# Mutations of a helical minibinder against bleomycin resistance protein

The target is the bleomycin resistance protein of Streptomyces, which protects the cell by sequestering the antibiotic bleomycin. The site is a patch of β-sheet with adjoining loops and a short stretch of helix, rich in aromatic side chains and histidines.

Target sequence: MSAERAVPVLRVRDMDTSLPWYARLGFHPRWEHRFGPGFPRYAELARGPVRLHLSEHGGDAPPDGLVYLRLADPGAVAAEFGARLRDQPWGPEAELRDPDGNRLRVGPLDD

Starting binder, 75 residues: NEMSEEEFEEFMEEMREELEEILRRARRSGDYEEALRELNRLFREAVEEAGSARYDEVYSLFMRFARALYRAENQ

Modelled complex:
């Protein structure tokens, strides 16, 4: 039985740029849609149970989104991106910026 | 030249009915590839008919049904 979830939708300008960047964060497309040549692309990405949507359409999402990701490996993610891993009272945390300025904060799993 | 608001509401209701039928047929047949092709063709016709002022509303409706088709296919 499926669990309730939120699936953030982030604005991107060029899926060809964004997909490789999100792959470094461990996200891979489950599906991708375009209504025809020249129309904006839309994709669902997954990293294990985590889902994100990316949209090239301005009507779907505003720019400069922010998402908190609770992942098993914040240190490995920080290392991959050369980002600073800060020791917070709740655990180690890094902030990443995707190619379009969306911010992804990466921290440890909850208990 | 432009659809009135009433004409656009009727147009969008007609589009919803067609999209619902596409989704119902896909669920019965399991042929989601064909459904997505039908959806894309209908989208192109709909944006041409509705005009650029209504593009975002047409896009939003159709993308909701596209998401539904992918979800059904992956269940």
């Amino acid at each position: 039985m499926s669990a309730e979830r939120a699936v953030p939708v982030l604005r991107v300008r060029d899926m060809d740029t964004s997909l490789p960047w999100y792959a470094r964060l461990g996200f891979h497309p489950r599906w991708e849609h375009r209504f025809g040549p020249g129309f904006p692309r839309y994709a669902e990405l997954a990293r294990g149970p985590v889902r994100l949507h990316l949209s090239e359409h301005g009507g779907d999402a505003p720019p400069d989104g922010l998402v908190y990701l609770r992942l098993a490996d914040p240190g490995a993610v920080a290392a991959e991106f050369g980002a600073r891993l800060r020791d917070q009272p709740w655990g180690p945390e890094a902030e990443l910026r995707d190619p379009d300025g969306n911010r992804l904060r990466v921290g440890p799993l909850d208990d | 030249n432009e659809m009135s608001e009433e004409e656009f509401e009727e147009f969008m209701e007609e589009m919803r009915e067609e999209l619902e039928e596409i989704l119902r047929r896909a669920r019965r047949s399991g042929d989601y590839e064909e459904a997505l092709r039908e959806l894309n063709r209908l989208f192109r016709e709909a944006v041409e008919e509705a005009g650029s002022a209504r593009y975002d509303e047409v896009y939003s409706l159709f993308m909701r049904f596209a998401r539904a088709l992918y979800r059904a296919e992956n269940q």

On the target, strands supply R30, W31, E32, H33, Y42, H53 and S55, loops supply R34, F35, F39, P40 and H57, and the helical stretch supplies G59 and D60. The binder meets this surface with helices 2 and 3.

All complexes described here are computed models, and all binding outcomes are predictions drawn from them, not measurements. Every mutation is in the binder. Each mutant is made from and compared with the baseline, the best design up to that point.

## Y59->W

The helix 3 mutation Y59->W is predicted to be helpful, and this mutant becomes the baseline. The tyrosine rests against target F35 and H57. Tryptophan keeps these partners and also reaches target P40 and D60, although binder M63 loses touch with target W31. The larger indole ring probably covers this part of the site more fully.

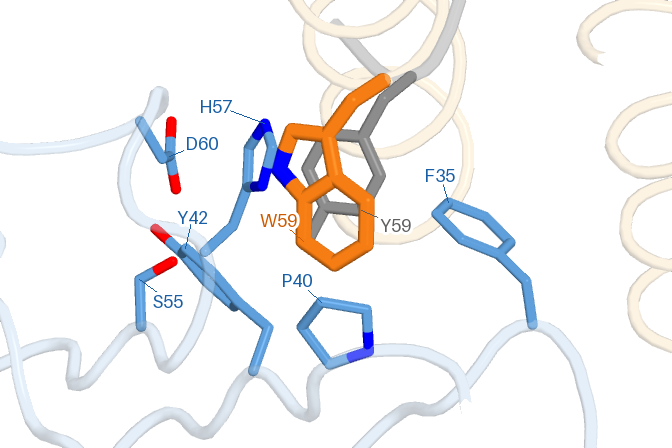
Y59->W near target F35, P40, Y42, S55, H57 and D60, with the old side chain in gray, the new one in orange and target residues in blue. Here and below, any dashes link polar atoms that lie close in one sampled model; the text counts only contacts that most of the models share.

## L36->F and Y70->K

With L36->F and Y70->K, the design is predicted to bind worse, so the baseline stands. In helix 2, F36 makes fuller contact with target H33 than leucine does. In helix 3, however, K70 retains only target W31, giving up the tyrosine's packing against target H33 and its hydrogen bonds to that histidine and the target E32 backbone. A flexible lysine is plausibly a poor substitute for a ring here, though the mutations are not separated.

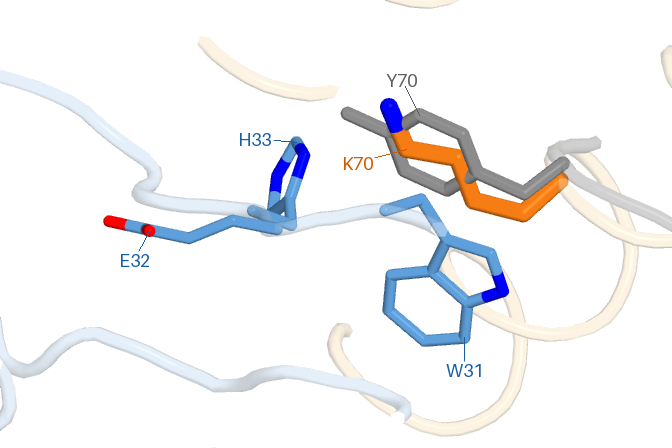
Y70->K beside target W31, E32 and H33.

## N40->L and M63->Y

Combining N40->L with M63->Y is expected to hurt greatly, and neither is kept. In the baseline, N40 on helix 2 hydrogen-bonds to target H33 and touches F35, while M63 on helix 3 lies among target H33, F35 and Y42. The mutant cannot be placed reliably on the target, so its contacts are unknown. Leucine's lack of a polar group, tyrosine's bulk, or both could be responsible.

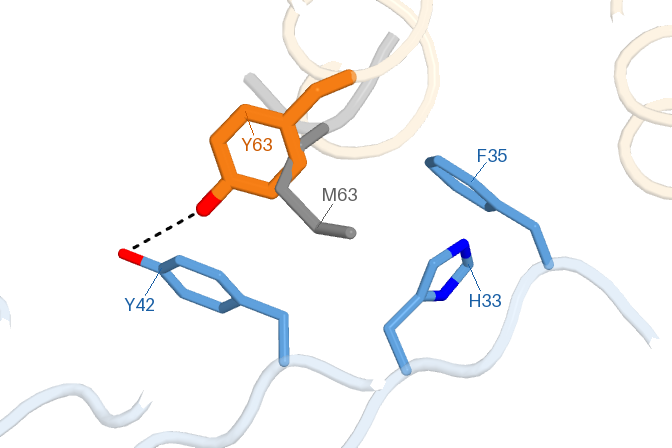
M63->Y with target H33, F35 and Y42.

## L39->F and M63->Y

The mutant carrying L39->F and M63->Y ranks far lower and is dropped. Binder L39, on helix 2, contacts target F35 in the baseline, as does binder M63. No dependable complex emerges once both are aromatic, perhaps because they crowd that target ring. The recurrence of M63->Y casts suspicion on it without isolating it.

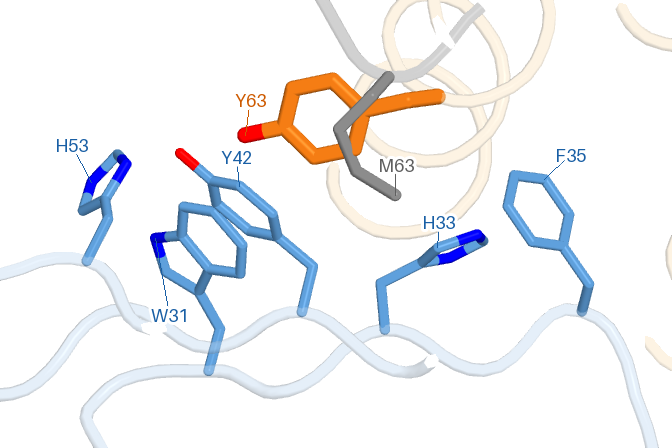
M63->Y with target W31, H33, F35, Y42 and H53.

## N40->G and F43->E

After N40->G and F43->E, the binder is predicted to bind much more weakly, and the baseline is retained. Binder F43, on helix 2, normally sits against target F35 and F39. The mutant's placement is too uncertain to show new contacts. By inference, glutamate brings a charge to a nonpolar patch, while glycine removes the side chain that bonds to target H33 and may loosen the helix.

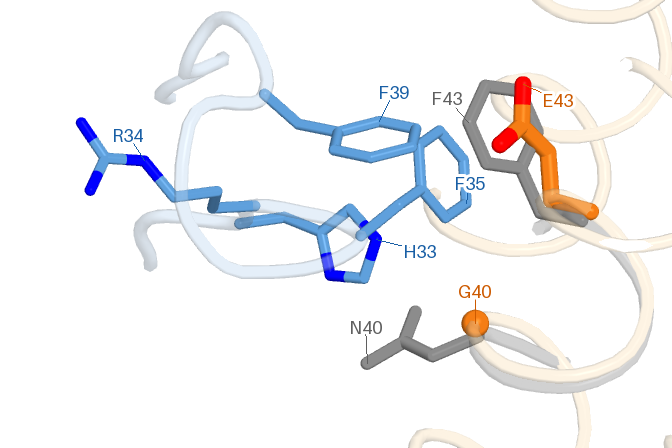
F43->E and N40->G near target H33, R34, F35 and F39.

## F62->Y and R67->Q

Together, F62->Y and R67->Q in helix 3 are predicted to be very harmful and are not carried forward. In the baseline, F62 touches target F35, and R67 lies along target W31 and Y42, hydrogen-bonding to the latter. The mutant has no trustworthy bound arrangement. The added hydroxyl may be costly to bury, or glutamine may be too short to replace arginine.

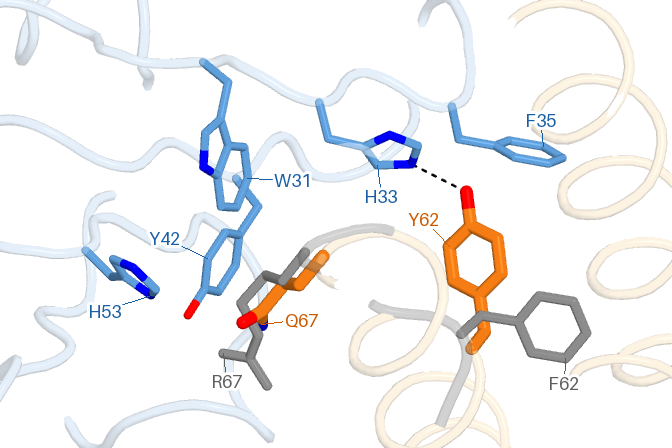
R67->Q and F62->Y with target W31, H33, F35, Y42 and H53.

## N40->F and F43->M

The pair N40->F and F43->M ranks far lower, leaving the baseline in place. The model does not settle on a complex, so any explanation rests on the old contacts. Phenylalanine cannot reproduce the asparagine's hydrogen bond to target H33, and methionine, though nonpolar, offers no flat ring to target F35 and F39.

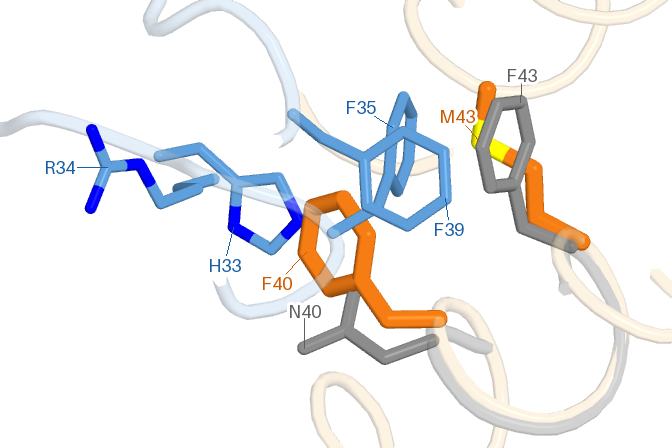
N40->F and F43->M, superimposed on the earlier design's pose, with target H33, R34, F35 and F39.

## L36->A and L39->R

Introducing L36->A and L39->R into helix 2 is expected to hurt badly, and both are discarded. Alanine loses the leucine's marginal contact with target H33, while arginine still lies against target F35. Elsewhere, binder N40 trades its hydrogen bond to target H33 for one to the target F35 backbone, binder R67 loses its bond to target Y42, and binder Y55 leaves target F39. Binder M63 and A66 gain contact with target W31. A charge beside target F35, or weaker support from the small alanine, may be shifting the interface.

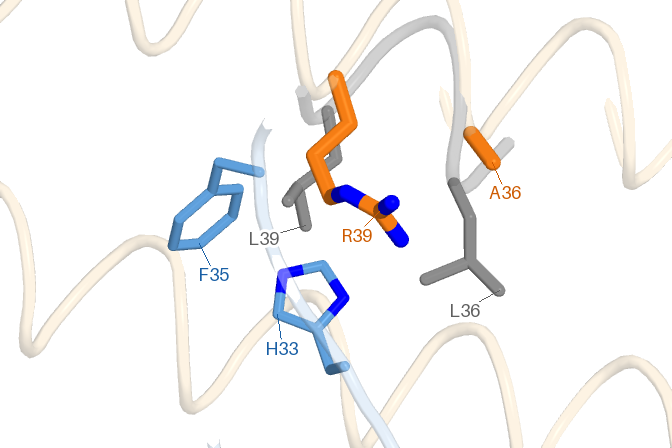
L39->R and L36->A beside target H33 and F35.

## F43->R

On its own, F43->R is predicted to be severely harmful, so the baseline keeps phenylalanine. The ring that meets target F35 and F39 is gone, and no reliable complex is obtained. As with the glutamate mutant, the likely problem is a charged group facing an aromatic surface.

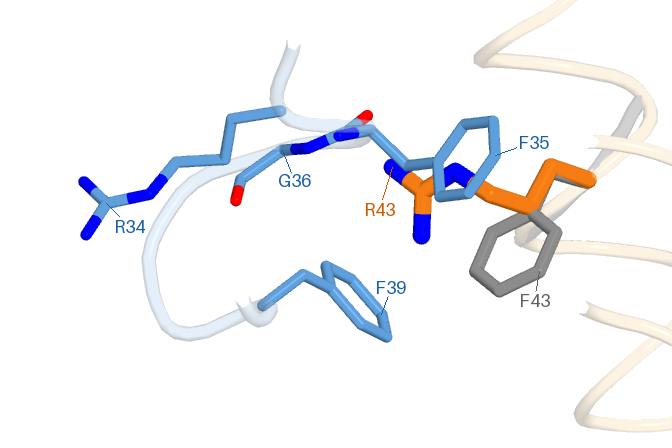
F43->R, superimposed on the earlier design's pose, with target R34, F35, G36 and F39.

## R44->L and N74->H

The mutant with R44->L and N74->H is predicted to bind more tightly and becomes the baseline. On helix 2, leucine preserves the arginine's contact with target F39 but not its hydrogen bond to the target F35 backbone. Near the end of helix 3, histidine rests against target R30 and W31, which asparagine only grazes. Binder W59 loses contact with target P40. The gain could come from a nonpolar neighbor for target F39, from the added ring beside target W31, or from both.

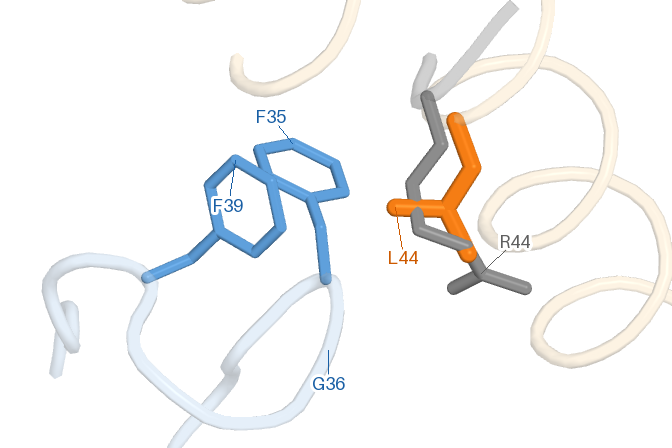
R44->L near target F35, G36 and F39.

## L39->F and D56->Q

Pairing L39->F with D56->Q is expected to hurt, and the baseline does not change. Despite its size, the new phenylalanine makes less contact with target F35 than leucine does, and binder A66 loses target H33. On helix 3, D56 hydrogen-bonds to target H57, whereas glutamine contacts target G59 and bonds to its backbone. Either a poorer fit at position 39 or the exchange of polar partners could account for the result.

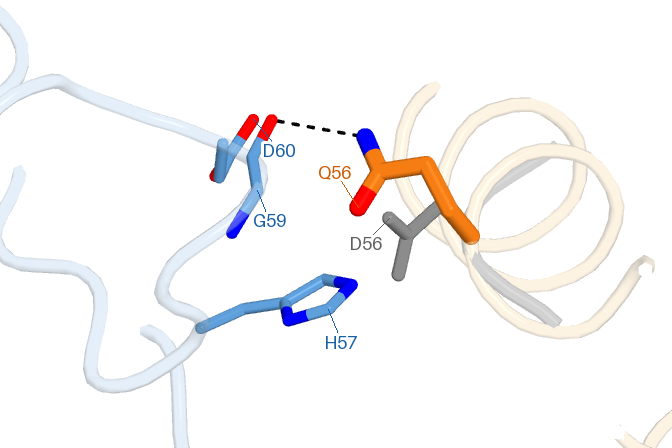
D56->Q with target H57, G59 and D60.

## M63->F

With M63->F alone, the binder is predicted to bind far worse, so methionine stays. Phenylalanine keeps target H33, F35 and Y42 and adds W31, and binder H74 gains a backbone hydrogen bond with target R30. However, binder R67 loses both its packing and its hydrogen bond with target Y42. The rigid ring seems to disrupt a neighbor's interaction that matters more than the added contacts, a reading consistent with the M63->Y mutants.

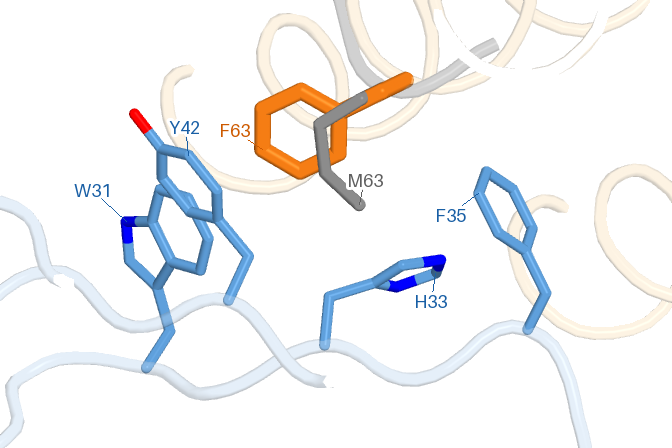
M63->F among target W31, H33, F35 and Y42.

## A53->G

A53->G is predicted to be harmless but brings no clear gain, and it is not adopted. The position lies in the loop between helices 2 and 3, where neither residue makes a lasting contact with the target.

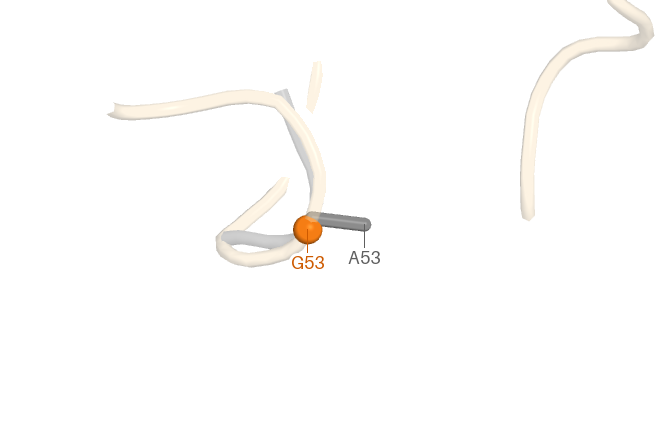
A53->G, with no target residue near enough to be drawn.

## D56->F and R67->K

The combination of D56->F and R67->K ranks lower and is set aside. F56 lies against target H57, G59 and D60 but cannot make the aspartate's hydrogen bond to that histidine. K67 retains the arginine's contacts with target W31 and Y42, hydrogen bond included, and binder N40 gains a bond to the target R34 backbone. The lost polar interaction at position 56 is the more visible explanation, though a cost from lysine cannot be excluded.

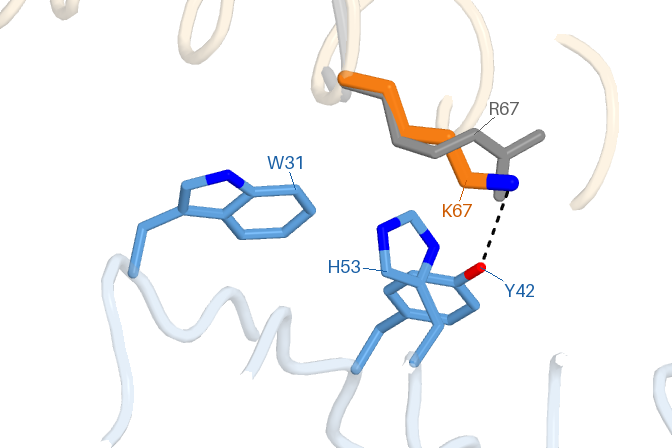
R67->K beside target W31, Y42 and H53.

## Y55->F and Y70->H

Y55->F and Y70->H, both in helix 3, are together expected to help, and they enter the baseline. F55 keeps the contacts with target F39 and H57, suggesting that the hydroxyl is dispensable. H70 loses the bond to the target E32 backbone but, unlike lysine, still meets both target W31 and H33 and hydrogen-bonds to the latter. Binder W59 regains target P40 and forms a hydrogen bond to target D60. Better seating of this tryptophan may underlie the gain, which cannot be assigned to either mutation.

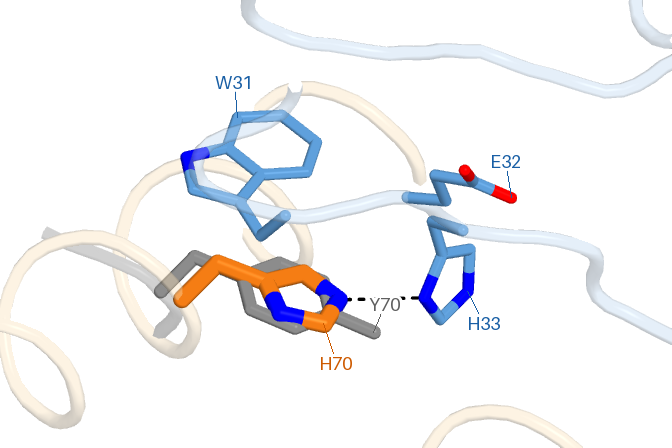
Y70->H beside target W31, E32 and H33.

## E48->R

The E48->R mutant ranks about level with the baseline, which is kept. Neither side chain at this helix 2 position engages the target consistently, which probably explains why reversing the charge matters little.

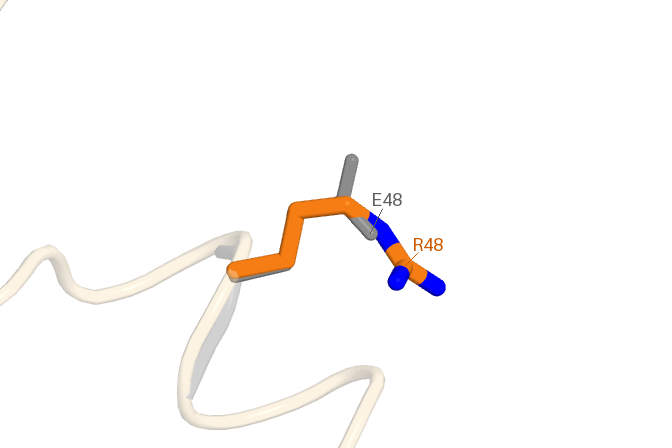
E48->R, with no target residue close enough to show.

## The final design

The best design carries R44->L, Y55->F, Y59->W, Y70->H and N74->H. It is predicted to bind far better than the starting binder, and its interface is modeled with confidence.

Final binder sequence: NEMSEEEFEEFMEEMREELEEILRRARRSGDYEEALRELNRLFLEAVEEAGSARFDEVWSLFMRFARALHRAEHQ

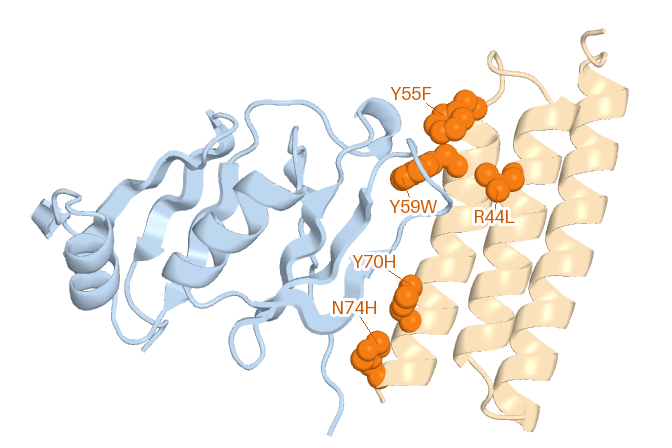
The whole final complex, with the target in pale blue, the binder in pale orange and side chains that differ from the start as orange spheres.

## What the target wants from a binder

The predictions favor a nonpolar cradle for target F35, formed by binder L39, F43, W59, F62 and M63, with binder F43, L44 and F55 covering target F39. Single mutations give the clearest preferences: tryptophan over tyrosine at 59, phenylalanine over arginine at 43, and flexible methionine over phenylalanine at 63.

Around this core, the favored designs have matched polar partners. Binder N40 and H70 hydrogen-bond to target H33, D56 to target H57, W59 to target D60, R67 to target Y42, and H74 to the target R30 backbone. Rings at binder positions 70 and 74 also flank target W31. Most of these preferences rest on paired mutations and are less certain.

The predictions argue against charges at binder positions 39 and 43, aromatic rings at 39 and 63, lysine at 70, and replacements that remove the native hydrogen bonds of 40, 56 or 67. Added bulk appears useful only where it leaves the key neighboring interactions intact, and the mutations at 53 and 48, away from the interface, make little predicted difference.